Client: The target is an Imm33-like domain-containing protein from Acinetobacter.

Target sequence: MVAVALDSLGKIPITGIRNILEEGENISWFFYCGEFSEDDDFFKPMHISHLENYLPEVIPYLALEEGFRFVIDKQGYEDVWKEE

Starting minibinder: MFKRFKRRRKLTADELKEIFISSLKTLFDEDDELVKEYIEKIEKAKNKQEARQVMYEFMLLVMKKQ

Consultant: All structures and outcomes here are computed predictions, and none has been checked by experiment.

Client: The first round changes the binder's Lys10 to Asn. What happens?

Consultant: Lys10 sits in a loop against the target's Tyr77. The mutation is predicted to be harmless, but no gain. Asn keeps that contact and hydrogen-bonds to the target's Glu78 backbone, while the binder's Lys48 loses its salt bridge to Glu78, so the changes may cancel. The starting design remains the template, the best so far, on which the next round builds.

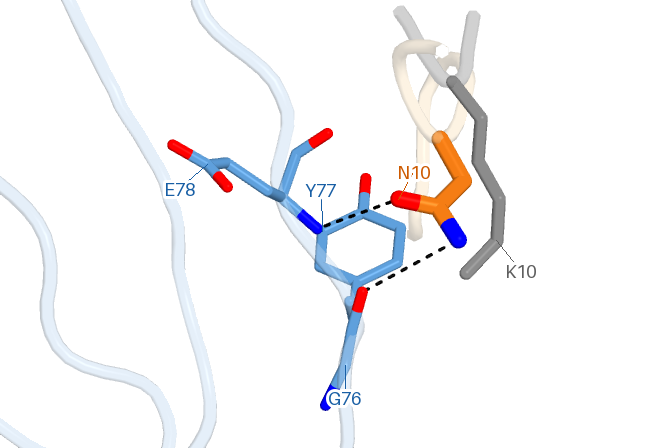
Lys10 to Asn, with the old side chain gray, the new one orange, and target residues Gly76, Tyr77 and Glu78 blue. Each close-up shows one of several predicted models, with close polar atoms joined by dashes; only those that persist from model to model count as bonds in the text.

Client: What about Phe20 to Tyr with Thr26 to His, in the binder's first helix?

Consultant: Phe20 rests on the target's Tyr61, and Thr26 on its Glu65. Predicted binding is weaker. His26 still meets Glu65, but Tyr20 only grazes the target. Its added hydroxyl may fit poorly, though either mutation could be responsible.

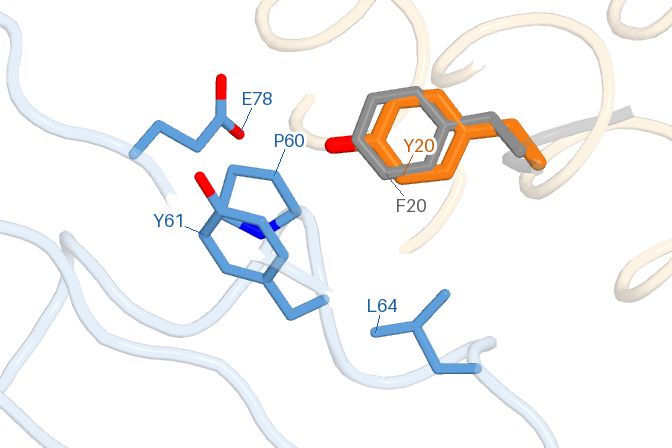
Phe20 to Tyr, beside target residues Pro60, Tyr61, Leu64 and Glu78.

Client: And Arg52 to Met, in the binder's third helix?

Consultant: Arg52 lies against the target's Pro60 and forms a salt bridge with its Glu78. This is predicted to be harmful. Met retains the Pro60 contact but has no charge to pair with Glu78, which probably explains the cost.

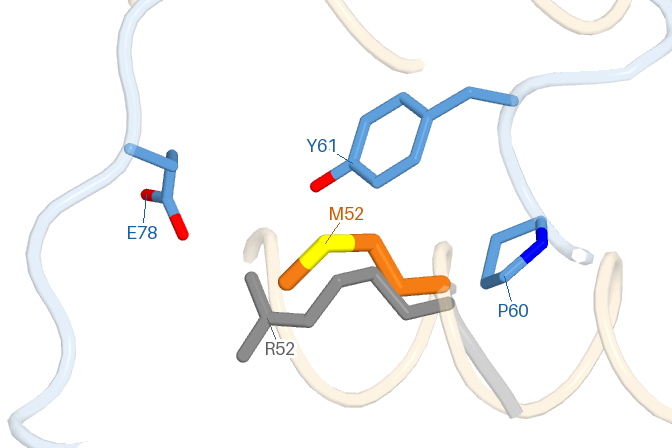
Arg52 to Met, with target residues Pro60, Tyr61 and Glu78.

Client: How does Ser23 to Lys fare?

Consultant: Ser23, in the first helix, nestles against the target's Ala63 and Leu64. Predicted binding weakens. Lys makes a salt bridge to the target's Glu65 and touches its Phe68, but gives up serine's contacts, and the binder's Ile19 loses hold of Phe68. A long side chain seems to disturb the close fit here.

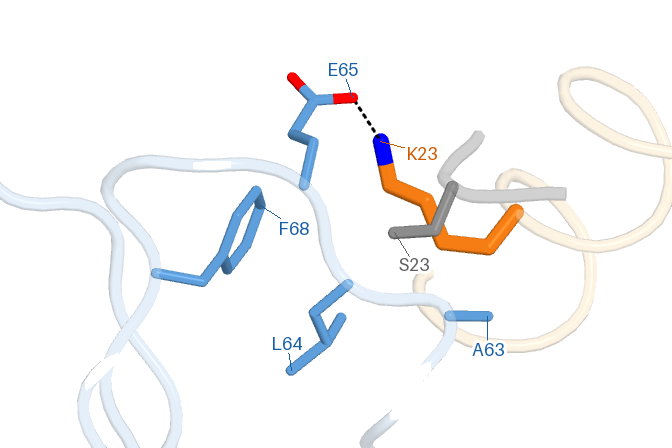
Ser23 to Lys, among target residues Ala63, Leu64, Glu65 and Phe68.

Client: What does Leu11 to Val do?

Consultant: Leu11, in the binder's loop, touches the target's Val80. The mutation is predicted to be helpful, and it enters the template. Val11 lies against the target's Glu78 and Asp79 and makes a backbone-to-backbone hydrogen bond with Glu78, although the binder's Lys48 loses its salt bridge. Valine favors an extended backbone, which may help the loop line up with this target strand.

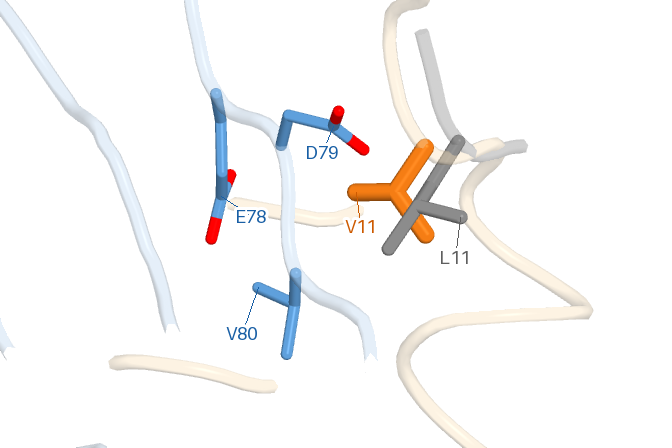
Leu11 to Val, alongside target residues Glu78, Asp79 and Val80.

Client: What about Leu16 to Phe, in the first helix?

Consultant: In this template, Leu16 contacts the target's Val80. Predicted binding is much weaker. Phe meets the target's Glu78 instead, and the binder's Arg52 stops nestling against that residue. The bulky ring may crowd this part of the interface.

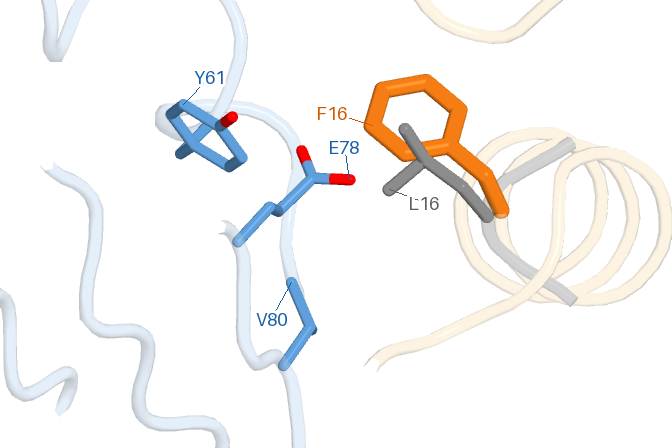
Leu16 to Phe, near target residues Tyr61, Glu78 and Val80.

Client: Suppose Phe5 to His comes with Met55 to Thr?

Consultant: Phe5, in the loop, has no lasting target contact, while Met55, in the third helix, touches the target's Pro60. The pair is predicted to be harmless, and the template stands. His5 finds no steady partner and Thr55 still reaches Pro60, suggesting that this contact does not require methionine.

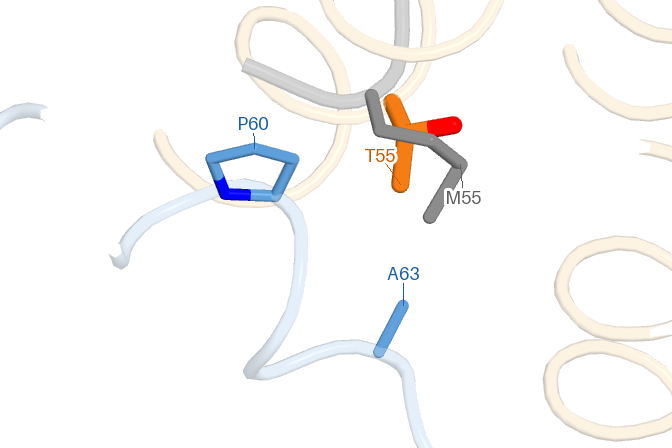
Met55 to Thr, with target residues Pro60 and Ala63.

Client: And Leu27 to Ile together with Met55 to Ile?

Consultant: Leu27, in the first helix, leans on the target's Ala63, and Met55 on its Pro60. Together the mutations are predicted to be harmful. Ile55 keeps Pro60, while Ile27 trades Ala63 for the target's Glu65. Isoleucine branches near the backbone and may sit awkwardly in these helices, but neither mutation can be singled out.

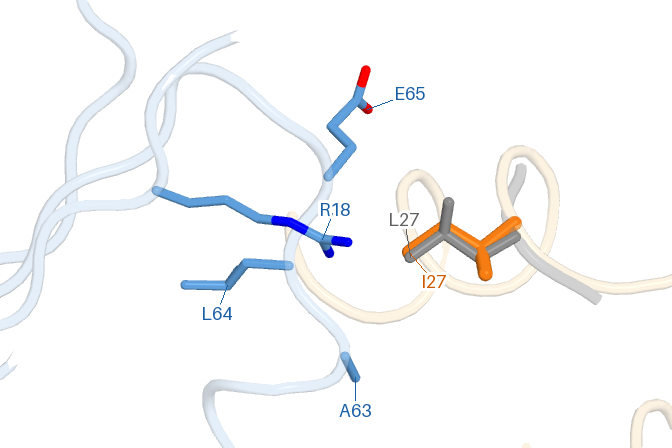
Leu27 to Ile, near target residues Arg18, Ala63, Leu64 and Glu65.

Client: What comes of Arg4 to Tyr?

Consultant: Arg4 is a loop residue with no stable partner on the target. Predicted binding is essentially unchanged. Tyr finds none either, so the position probably lies outside the interface.

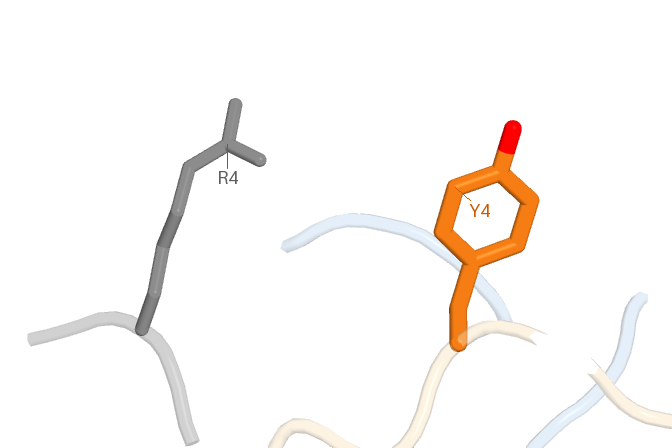
Arg4 to Tyr, with the old binder laid onto the new pose and no target residue near enough to draw.

Client: How about Lys10 to Pro?

Consultant: Lys10 still rests on the target's Tyr77. Proline is predicted to be harmless, and is not carried forward. It preserves that contact, which suggests that lysine's charge matters little here.

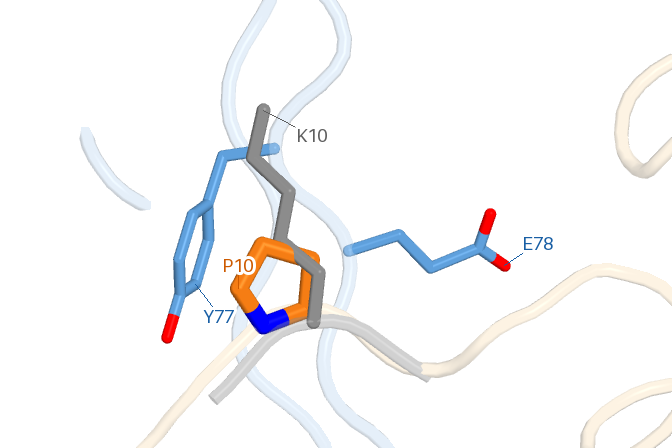
Lys10 to Pro, beside target residues Tyr77 and Glu78.

Client: The next round combines Lys6 to Arg with Lys10 to Asn. What follows?

Consultant: Within the binder's loop, Lys6 has no steady contact and Lys10 touches the target's Tyr77. Predicted binding is stronger, and both mutations join the template. Arg6 forms a salt bridge with the target's Asp79 and lies against its Trp81, while Asn10 hydrogen-bonds to its Glu78 backbone. The binder's Lys48 also regains its salt bridge. Asn10 alone makes little difference in the starting design, which hints at Arg6, but the two may work together.

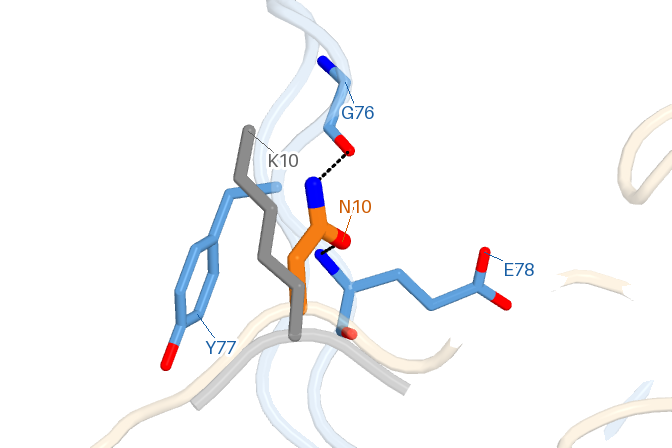
Lys10 to Asn, with target residues Gly76, Tyr77 and Glu78.

Client: What about Lys48 to Ser, in the third helix?

Consultant: Lys48 pairs with the target's Glu78. Predicted binding holds about level, so the template keeps Lys. Ser hardly reaches Glu78, implying that this salt bridge is dispensable.

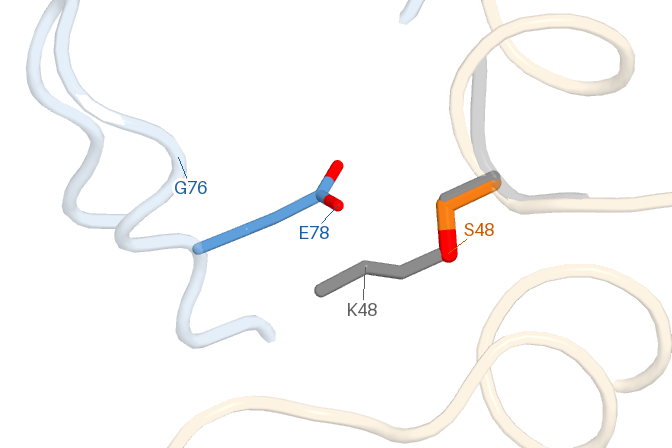
Lys48 to Ser, near target residues Gly76 and Glu78.

Client: And Arg52 to Val?

Consultant: The binder's Arg52 now lies along the target's Pro60 and Glu78, with a salt bridge to the latter. The mutation is predicted to be harmful. Val keeps only Pro60, so as with Met, the lost charge pairing is the likely cause.

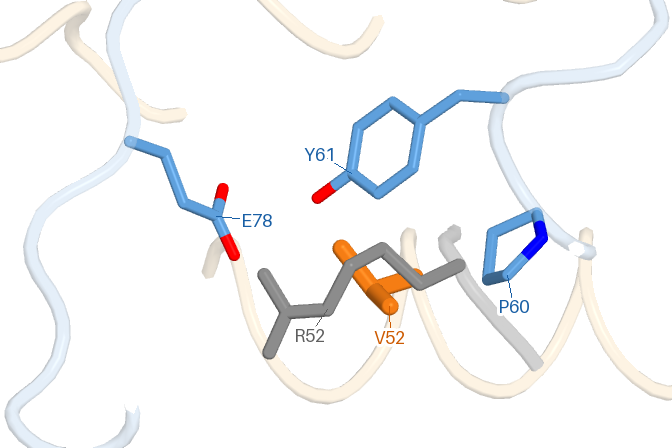
Arg52 to Val, beside target residues Pro60, Tyr61 and Glu78.

Client: How does Leu27 to Met turn out?

Consultant: Leu27 currently touches the target's Ala63 and Glu65. Predicted binding strengthens, and the template takes on Met27. It contacts just Glu65, to which the binder's Thr26 gains a hydrogen bond. A flexible, unbranched side chain may let this helix settle better, though the contacts only partly explain the gain.

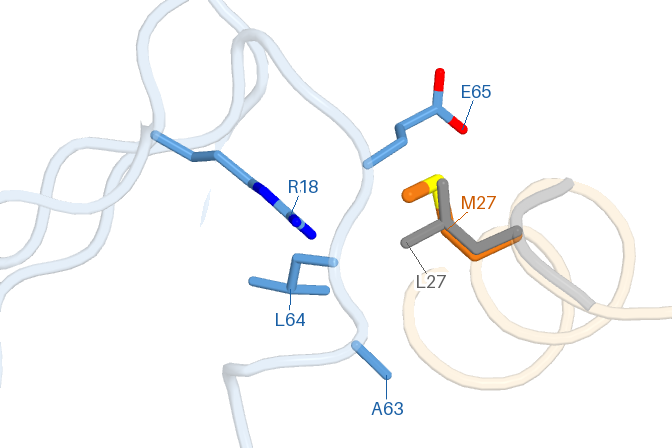
Leu27 to Met, among target residues Arg18, Ala63, Leu64 and Glu65.

Client: What happens with the binder's Arg52 to Glu?

Consultant: Arg52 still has its contact with the target's Pro60 and its salt bridge to Glu78. Binding is predicted to be weaker. The new Glu stays against both and hydrogen-bonds to the target's Tyr61, but puts a negative charge beside Glu78, probably turning attraction into repulsion.

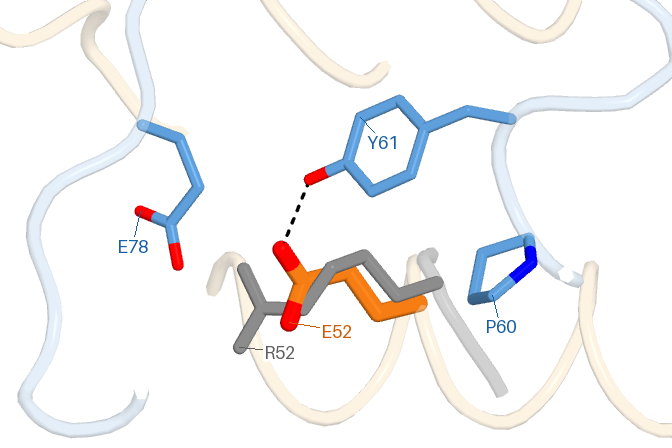
Arg52 to Glu, with target residues Pro60, Tyr61 and Glu78.

Client: And Lys48 to His?

Consultant: Lys48 has its salt bridge to the target's Glu78. This mutation is predicted to be harmful. His only brushes Glu78, and the binder's Tyr56 no longer rests against the target's Glu52. Since Ser gives up the same bridge harmlessly, that loss alone is a poor explanation, and the ring may simply fit less well.

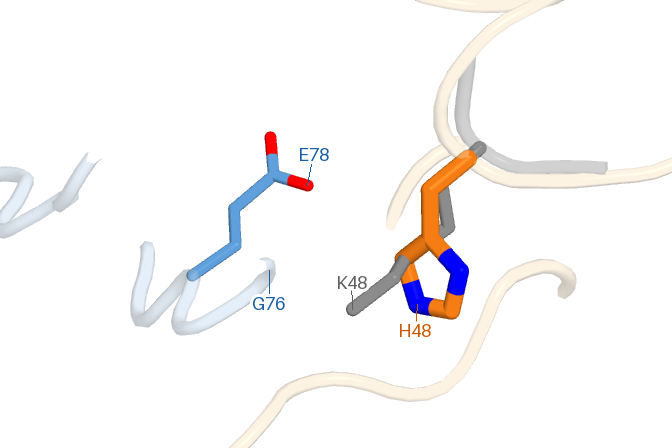
Lys48 to His, beside target residues Gly76 and Glu78.

Client: What does Arg9 to Gly do?

Consultant: Arg9, in the loop, skims the target's Tyr77, Glu78 and Asp79. The change is predicted to be harmless and is not kept. The Gly backbone hydrogen-bonds to Asp79, and the binder's Arg8 gains a salt bridge there. Glycine's extra flexibility may offset those gains.

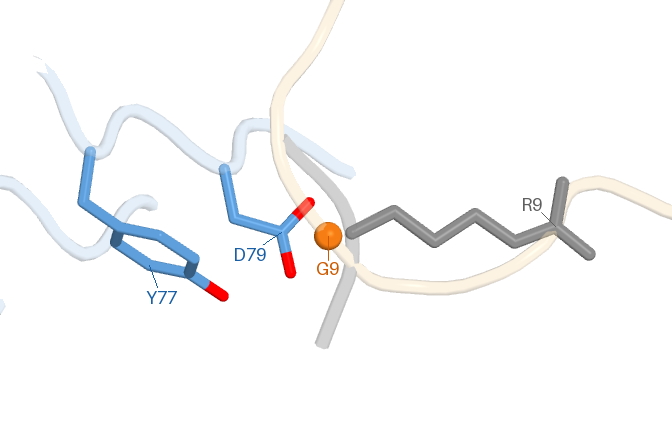
Arg9 to Gly, near target residues Tyr77 and Asp79.

Client: How about Leu60 to Met, in the third helix?

Consultant: Leu60 sits against the target's Glu52. Predicted binding stays much the same, as does the template, which keeps Leu. Met also reaches the target's Ile59, but the binder's Tyr56 loses its contacts with Glu52, so this looks like an even trade.

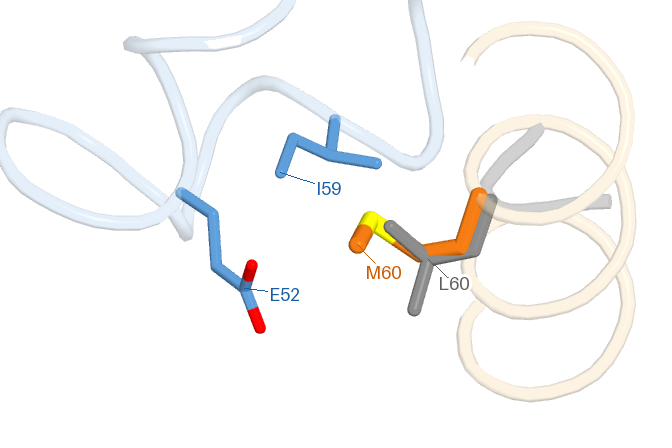
Leu60 to Met, with target residues Glu52 and Ile59.

Client: Which design is best overall?

Consultant: The one carrying Lys6 to Arg, Lys10 to Asn, Leu11 to Val and Leu27 to Met. Its predicted binding is much stronger than the starting design's, and its interface is modelled with confidence.

Final sequence: MFKRFRRRRNVTADELKEIFISSLKTMFDEDDELVKEYIEKIEKAKNKQEARQVMYEFMLLVMKKQ

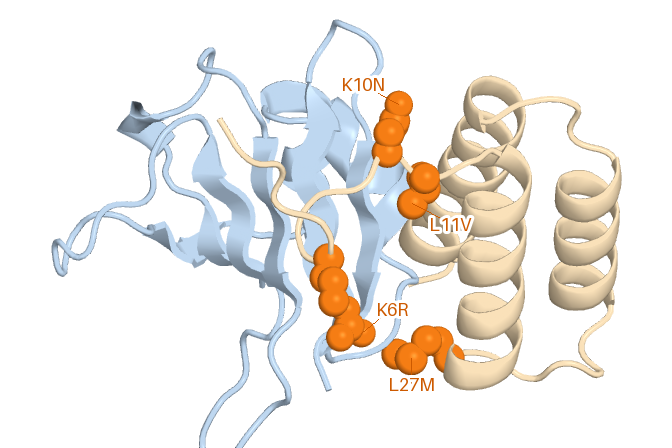
The whole final complex, with the target pale blue, the binder pale orange, and side chains that differ from the start as orange spheres.

Client: So what does this target want from a binder?

Consultant: The predictions favor a loop that hydrogen-bonds to the target's strand at Glu78, here through the binder's Asn10 and Val11. Arg6 may assist, though its contacts are not among the steady ones in the final model. They also favor a long, positive side chain at binder position 52, where Arg spans the target's Pro60 and Glu78.

In the binder's first helix, hydrophobic Ile19 and Phe20 cover the target's Phe68, Val80, Tyr61 and Leu64, while small, polar Ser23 and Thr26 and flexible Met27 gather around its Glu65. In the third helix, the large, mostly nonpolar Met55, Tyr56, Met59, Leu60 and Met63 cover a target surface that includes Ile48, Glu52, Pro60 and Leu62.

The predictions argue against a neutral or negative residue at binder position 52, Lys at 23, His at 48 and especially Phe at 16. Tyr20 with His26, and Ile27 with Ile55, are disfavored as pairs. A new salt bridge or hydrogen bond is not enough in these models if it costs the fit around it.